Designing a nanobody against the Ruminococcus protease Prp

The target is the ribosomal processing cysteine protease Prp from Ruminococcus sp.: MIKAEFFLKNSRFSGFRISGHSGYSDEGSDIVCASVSSAAMLTANMITDDFRIDASVSAENKILELKTKNIPDDSPAYRIINALYSHLDFIEQEYGDFITLRIIDNTEV

The starting nanobody is: QVQLVEYGGGSVQAGGYLRLSCVASGSTYPIIYMGWYRQAPGKERELVASIRNRGDITYADSVKGRFTISRDNAKNTVYLQMNSLKPEDTAVYYCAAIYLDPDGRLYWGQGTQVTVSS

Co-folded model of the target and the binder:
Amino acid sequence: MIKAEFFLKNSRFSGFRISGHSGYSDEGSDIVCASVSSAAMLTANMITDDFRIDASVSAENKILELKTKNIPDDSPAYRIINALYSHLDFIEQEYGDFITLRIIDNTEV
Amino acid sequence: QVQLVEYGGGSVQAGGYLRLSCVASGSTYPIIYMGWYRQAPGKERELVASIRNRGDITYADSVKGRFTISRDNAKNTVYLQMNSLKPEDTAVYYCAAIYLDPDGRLYWGQGTQVTVSS
Repeated sequence: MIKAEFFLKNSRFSGFRISGHSGYSDEGSDIVCASVSSAAMLTANMITDDFRIDASVSAENKILELKTKNIPDDSPAYRIINALYSHLDFIEQEYGDFITLRIIDNTEV
Repeated sequence: QVQLVEYGGGSVQAGGYLRLSCVASGSTYPIIYMGWYRQAPGKERELVASIRNRGDITYADSVKGRFTISRDNAKNTVYLQMNSLKPEDTAVYYCAAIYLDPDGRLYWGQGTQVTVSS
């Protein structure tokens, strides 16, 4: 099962961590894993490379994590992270046995 | 305009119970997260319990086994059943929610006082 954890900071989504495997199909043909990994990587790359938001990104041991430091209040980065949540929420609705979303508020991050 | 209104606060003796409710209104977007937070005098606001629209529930360690969060989606309402109350549970309790809207932020209620006397 994929775990998609979204972090709150200052009442806004500030980052995410994607871990685990869906178990939907074999690794080379798993459309759930592929869809989640592609969307998460695109999101992380836009935040760091396109919008130049100060963030730590790691993609080790099959864990993709983005943690932003300070997002300006009017930055499109908030909307992009929110769009990733929406997209994965839609996948969870159809593939709930293979992915679960969590929202984590400031007590662990 | 989004509004969250807490009900059910009050004073009880240690070992007692209270049930809080929070009614959310003012948006056509679906609610994806509701939570109870508390703030004791001189302390920072802390998460007590939260529930996601698909049933992911989190509790603070200090309330596990004593408090139960639940929701009624038809009424946009979240509940907190508080059993075996301790003086340490004395705080203002706040309801919070996230809507699946373009802003993706927490909205806060005004708070309700819970006082537990020994």

Numbering is sequential along each chain, not by antibody convention. All structures and binding outcomes here are computational estimates, and none has been measured.

The binder sits across a target helix and neighbouring strands. In CDR1, Ile32 and Tyr33 rest on target Tyr85 and Ile103, respectively. CDR2's Arg52 and Arg54 pair with target Asp89 and Glu92, while CDR3 reaches target Asn82, Ser11 and Arg12. Each variant mutates the reference, the best design so far.

1. What does Y99W/R105I do in CDR3? Prediction: The variant is more likely to bind, by the model, and becomes the reference. Binder Ile105 keeps Arg105's packing against target Arg12 without the like charge, plausibly relieving repulsion. Neither Tyr99 nor Trp99 makes steady target contact, though an indirect contribution remains possible.

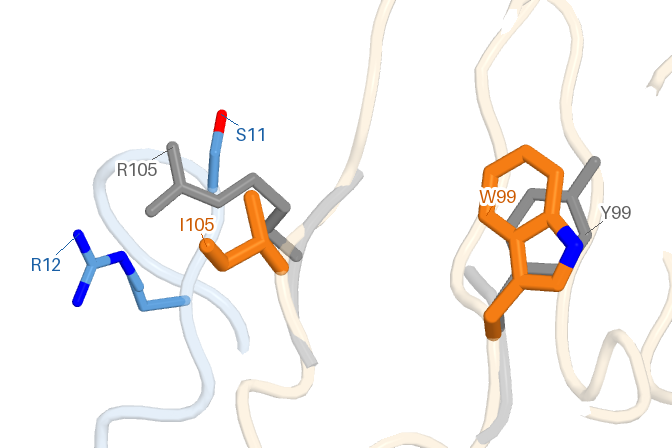
R105I and Y99W are shown with target Ser11 and Arg12, with old side chains gray, new ones orange and target residues blue. Dashes in these pictures mark polar contacts in a single prediction; some don't hold up in repeat predictions, and the text doesn't count them.

2. How does I32F/R54K fare in CDR1 and CDR2? Prediction: It is expected to hurt greatly, and no reliable pose emerges. In the reference, binder Ile32 fits against target Tyr85 and Ile103, where a phenyl ring may be too bulky. Lysine keeps binder Arg54's charge, but either mutation could be responsible.

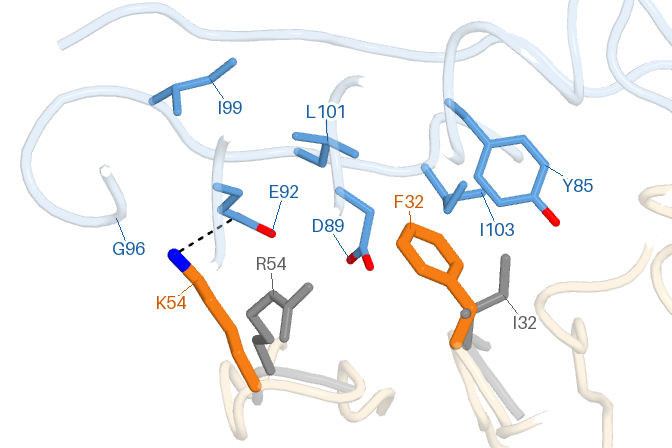
R54K and I32F are shown with target Tyr85, Asp89, Glu92 and Ile103.

3. What follows from L100Y/L106R in CDR3? Prediction: Binding is much less likely, by the model. Both positions keep their leucine's contacts, while binder Tyr100 adds a hydrogen bond to target Asp89 and Arg106 a salt bridge to target Asp105. Framework Tyr37 and Trp108 lose contacts with target Thr107 and Ser11, respectively, but this hardly explains so large a drop.

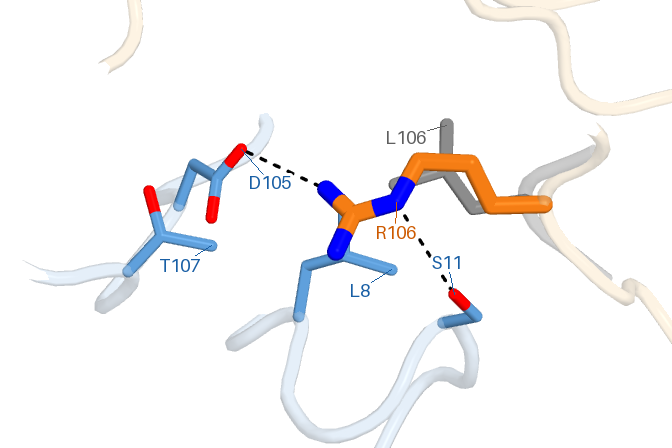
L106R is shown with target Leu8, Ser11, Asp105 and Thr107.

4. What about I32Q/I105T, in CDR1 and CDR3? Prediction: The model expects serious harm and cannot place the binder with confidence. Both mutations make a nonpolar contact more polar, possibly weakening the packing of binder position 32 on target Tyr85 and Ile103, or of position 105 on target Arg12.

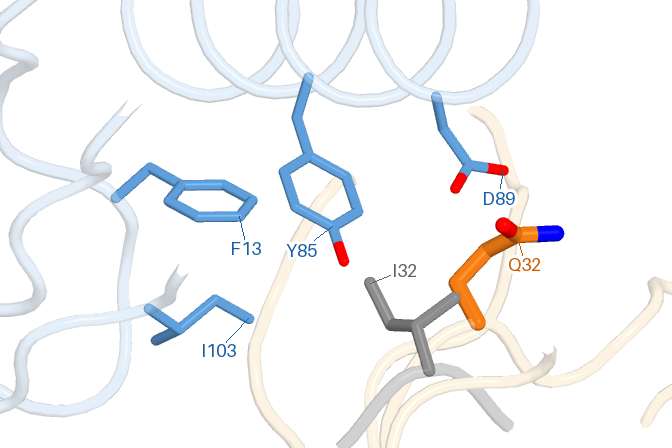
I32Q is shown with target Phe13, Tyr85, Asp89 and Ile103.

5. How does R54K/D56Q in CDR2 compare? Prediction: Binding is about as likely as before, so the reference stays. Binder Lys54 retains the salt bridges to target Asp89 and Glu92, though not arginine's packing or its hydrogen bond to the target backbone. Binder Gln56 still touches target Arg102 without Asp56's salt bridge. Since R54K is tolerated here, I32F is the likelier cause in variant 2.

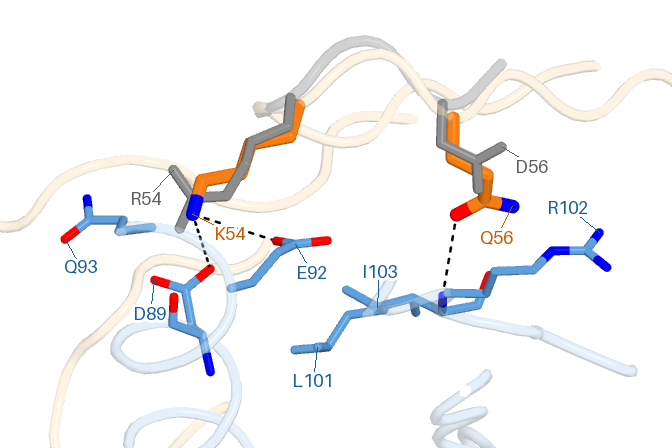
R54K and D56Q are shown with target Asp89, Glu92, Gln93 and Arg102.

6. What is the effect of I105V/L106I in CDR3? Prediction: The pair is expected to hurt badly. Binder Val105 still meets target Arg12, and Ile106 keeps the backbone hydrogen bond to target Ser11 while also reaching target Leu8. Framework Tyr37 loses target Thr107, but the contacts leave the size of the drop unexplained.

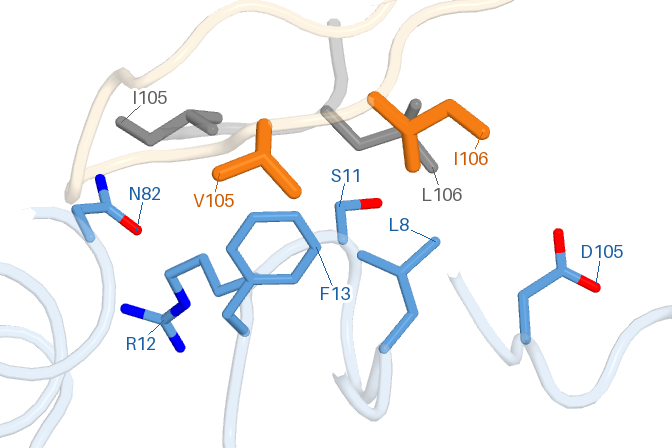
L106I and I105V are shown with target Leu8, Ser11 and Arg12.

7. Where does N53D/D56Q in CDR2 lead? Prediction: It is expected to help, and both mutations enter the reference. Binder Gln56 trades the salt bridge with target Arg102 for a hydrogen bond to target Thr100. Binder Asn53 only grazed the target, whereas Asp53 puts a like charge near target Asp89. That looks unfavorable, so the contacts do not readily explain the gain.

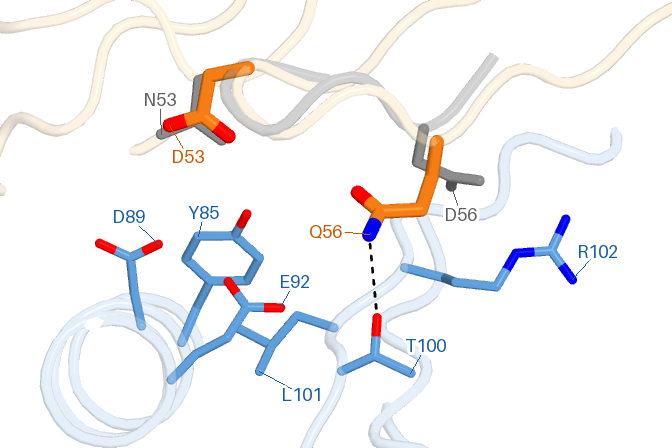
D56Q and N53D are shown with target Asp89, Thr100 and Arg102.

8. How does CDR3 respond to D101Q/P102V? Prediction: The variant is far less likely to bind, by the model. Both original residues make backbone hydrogen bonds to target Asn82, and both bonds disappear. Binder Gln101 now touches target Ser86, Val102 bonds to target Arg79, and binder Asp103 loses its salt bridge to that arginine. Removing the rigid proline may let the loop rearrange.

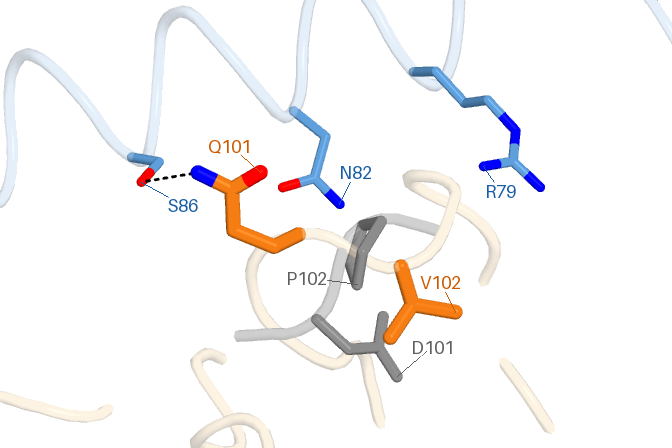
D101Q and P102V are shown with target Arg79, Asn82 and Ser86.

9. What comes of R52S/L106Y, in CDR2 and CDR3? Prediction: A large loss in binding is expected. Serine is too short and uncharged to replace binder Arg52's salt bridges to target Asp89 and Glu92, and the hydrogen bonds to target Tyr85 and Leu101 also go. The pose shifts, and binder Tyr106 reaches target Phe13 and Tyr78 but lacks leucine's backbone bond to target Ser11.

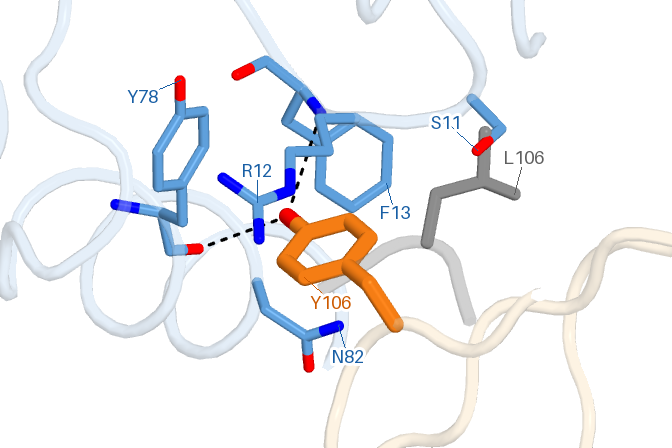
L106Y is shown with target Ser11, Arg12, Phe13 and Tyr78, with the old binder laid onto the new pose.

10. What does R52K/L106G do at the same positions? Prediction: Binding becomes less likely, by the model. The pose shifts, with binder Lys52 pairing with target Asp105 instead of Asp89 and Glu92. Binder Gly106 has no side chain to rest on target Ser11, and its backbone bonds to target Arg12. Charge alone may not replace arginine's branched hydrogen-bonding group, though the glycine could also drive the shift.

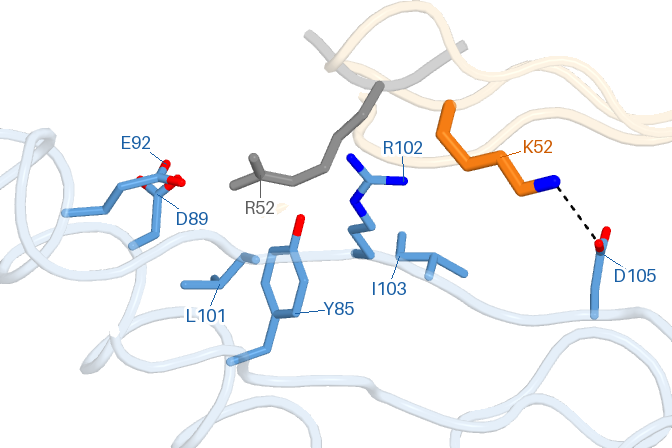
R52K is shown with target Tyr85, Asp89, Glu92 and Asp105.

11. What happens with Y33N/T58G, in CDR1 and CDR2? Prediction: It is expected to hurt severely, leaving no dependable pose. Binder Thr58 has no steady target contact in the reference, so losing Tyr33's ring against target Ile103 is the more direct explanation.

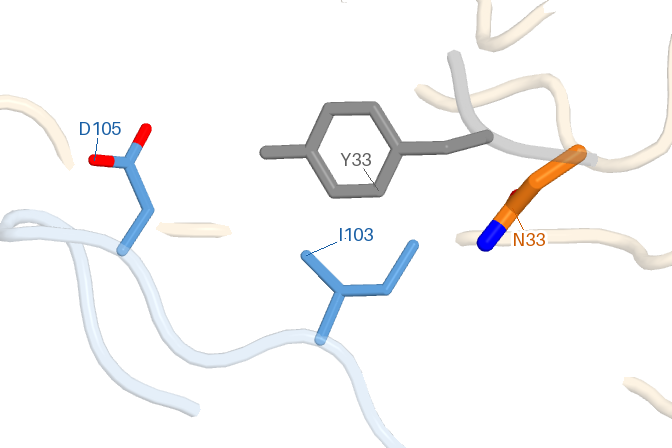
Y33N is shown with target Ile103 and Asp105.

12. How does Y33G/I105Y perform in CDR1 and CDR3? Prediction: The model finds binding far less likely and settles on no convincing pose. Glycine removes the binder side chain covering target Ile103, while tyrosine adds bulk where binder Ile105 meets target Arg12. Either could disturb the fit.

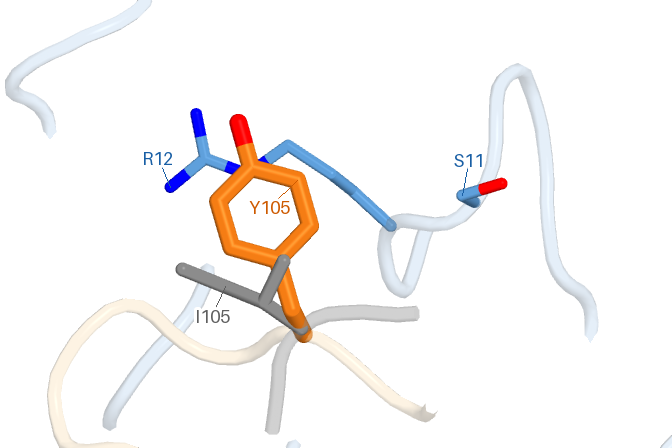
I105Y is shown with target Ser11 and Arg12.

13. What does Y33T/G104Q bring to those loops? Prediction: Much weaker binding is expected. Binder Thr33 loses steady contact with target Ile103, and Gln104 presses on target Ser11, which glycine only skimmed. The binder shifts, breaking hydrogen bonds from its Tyr37 to target Asp105 and its Arg52 to target Tyr85.

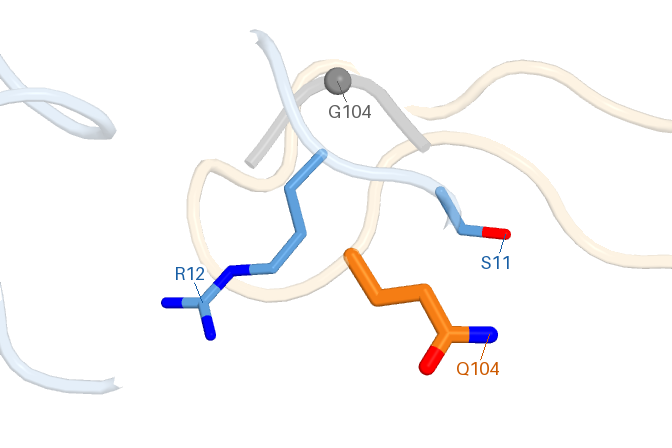
G104Q is shown with target Ser11 and Arg12, with the old binder laid onto the new pose.

14. How does D53R/Q56N in CDR2 turn out? Prediction: It is expected to hurt considerably. Binder Arg53 replaces the like-charge pairing with a salt bridge to target Asp89, and Asn56 keeps the hydrogen bond to target Thr100. The contacts offer little explanation, although a third consecutive arginine might crowd the loop.

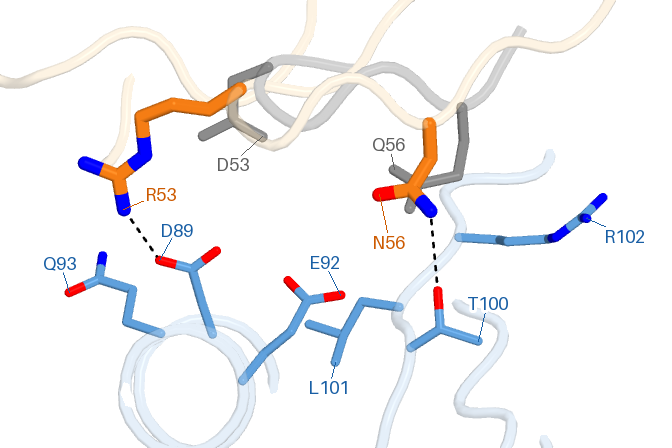
Q56N and D53R are shown with target Asp89, Glu92 and Thr100.

15. What results from I31V/D103E, in CDR1 and CDR3? Prediction: The model rates binding more likely, and this becomes the reference. Binder position 31 has no steady target contact either way. Binder Glu103 preserves the salt bridge to target Arg79, perhaps reaching it more comfortably, but neither mutation can be credited alone.

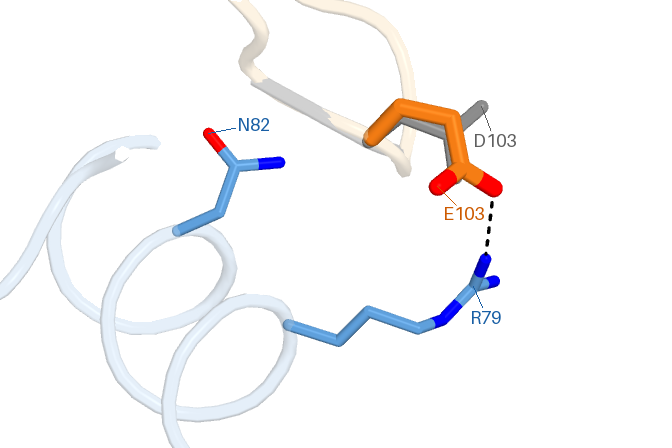
D103E is shown with target Arg79 and Asn82.

16. What does I32Y/Y33L do in CDR1? Prediction: Great harm is expected, with no trustworthy pose. Binder Ile32 nestles against target Phe13 and Tyr85 in the reference, where tyrosine may not fit, and Leu33 may cover target Ile103 less well than a ring.

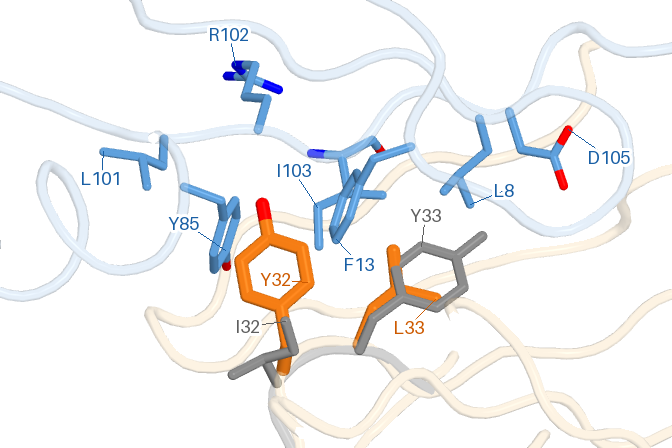
I32Y and Y33L are shown with target Phe13, Tyr85 and Ile103, with the variant laid onto the earlier design's pose.

The best design is variant 15, carrying I31V/N53D/D56Q/Y99W/D103E/R105I. It has a confidently modelled interface and is predicted to be far more likely to bind than the start.

Its sequence is: QVQLVEYGGGSVQAGGYLRLSCVASGSTYPVIYMGWYRQAPGKERELVASIRDRGQITYADSVKGRFTISRDNAKNTVYLQMNSLKPEDTAVYYCAAIWLDPEGILYWGQGTQVTVSS

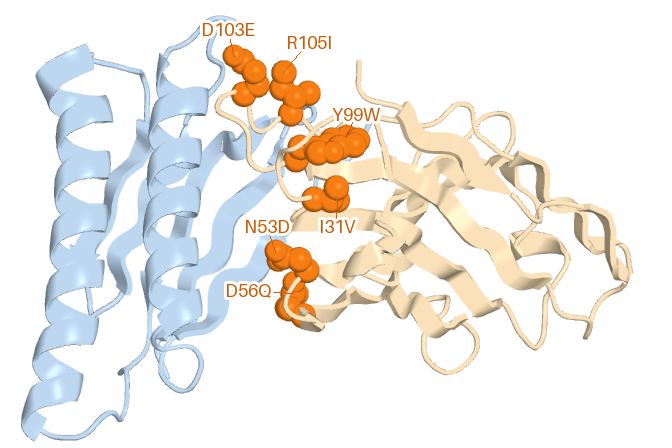
The final complex shows the target in pale blue, the binder in pale orange and side chains that differ from the start as orange spheres.

Because mutations came in pairs, preferences at single positions are inferences. The predictions favor a compact nonpolar Ile32 against target Phe13 and Tyr85, and aromatic Tyr33 on target Ile103. They favor Arg52 and a positive side chain at binder position 54 facing target Asp89 and Glu92. In CDR3, they favor keeping Asp101 and Pro102 beside target Asn82, an acid at 103 for target Arg79, uncharged Ile105 against target Arg12, and Leu106 on target Ser11. Framework Tyr37 and Trp108 supply hydrogen bonds to target Asp105 and Ser11. The predictions discourage replacing binder residues 32, 33, 52 or 106, or adding salt bridges on the assumption that more contacts must help.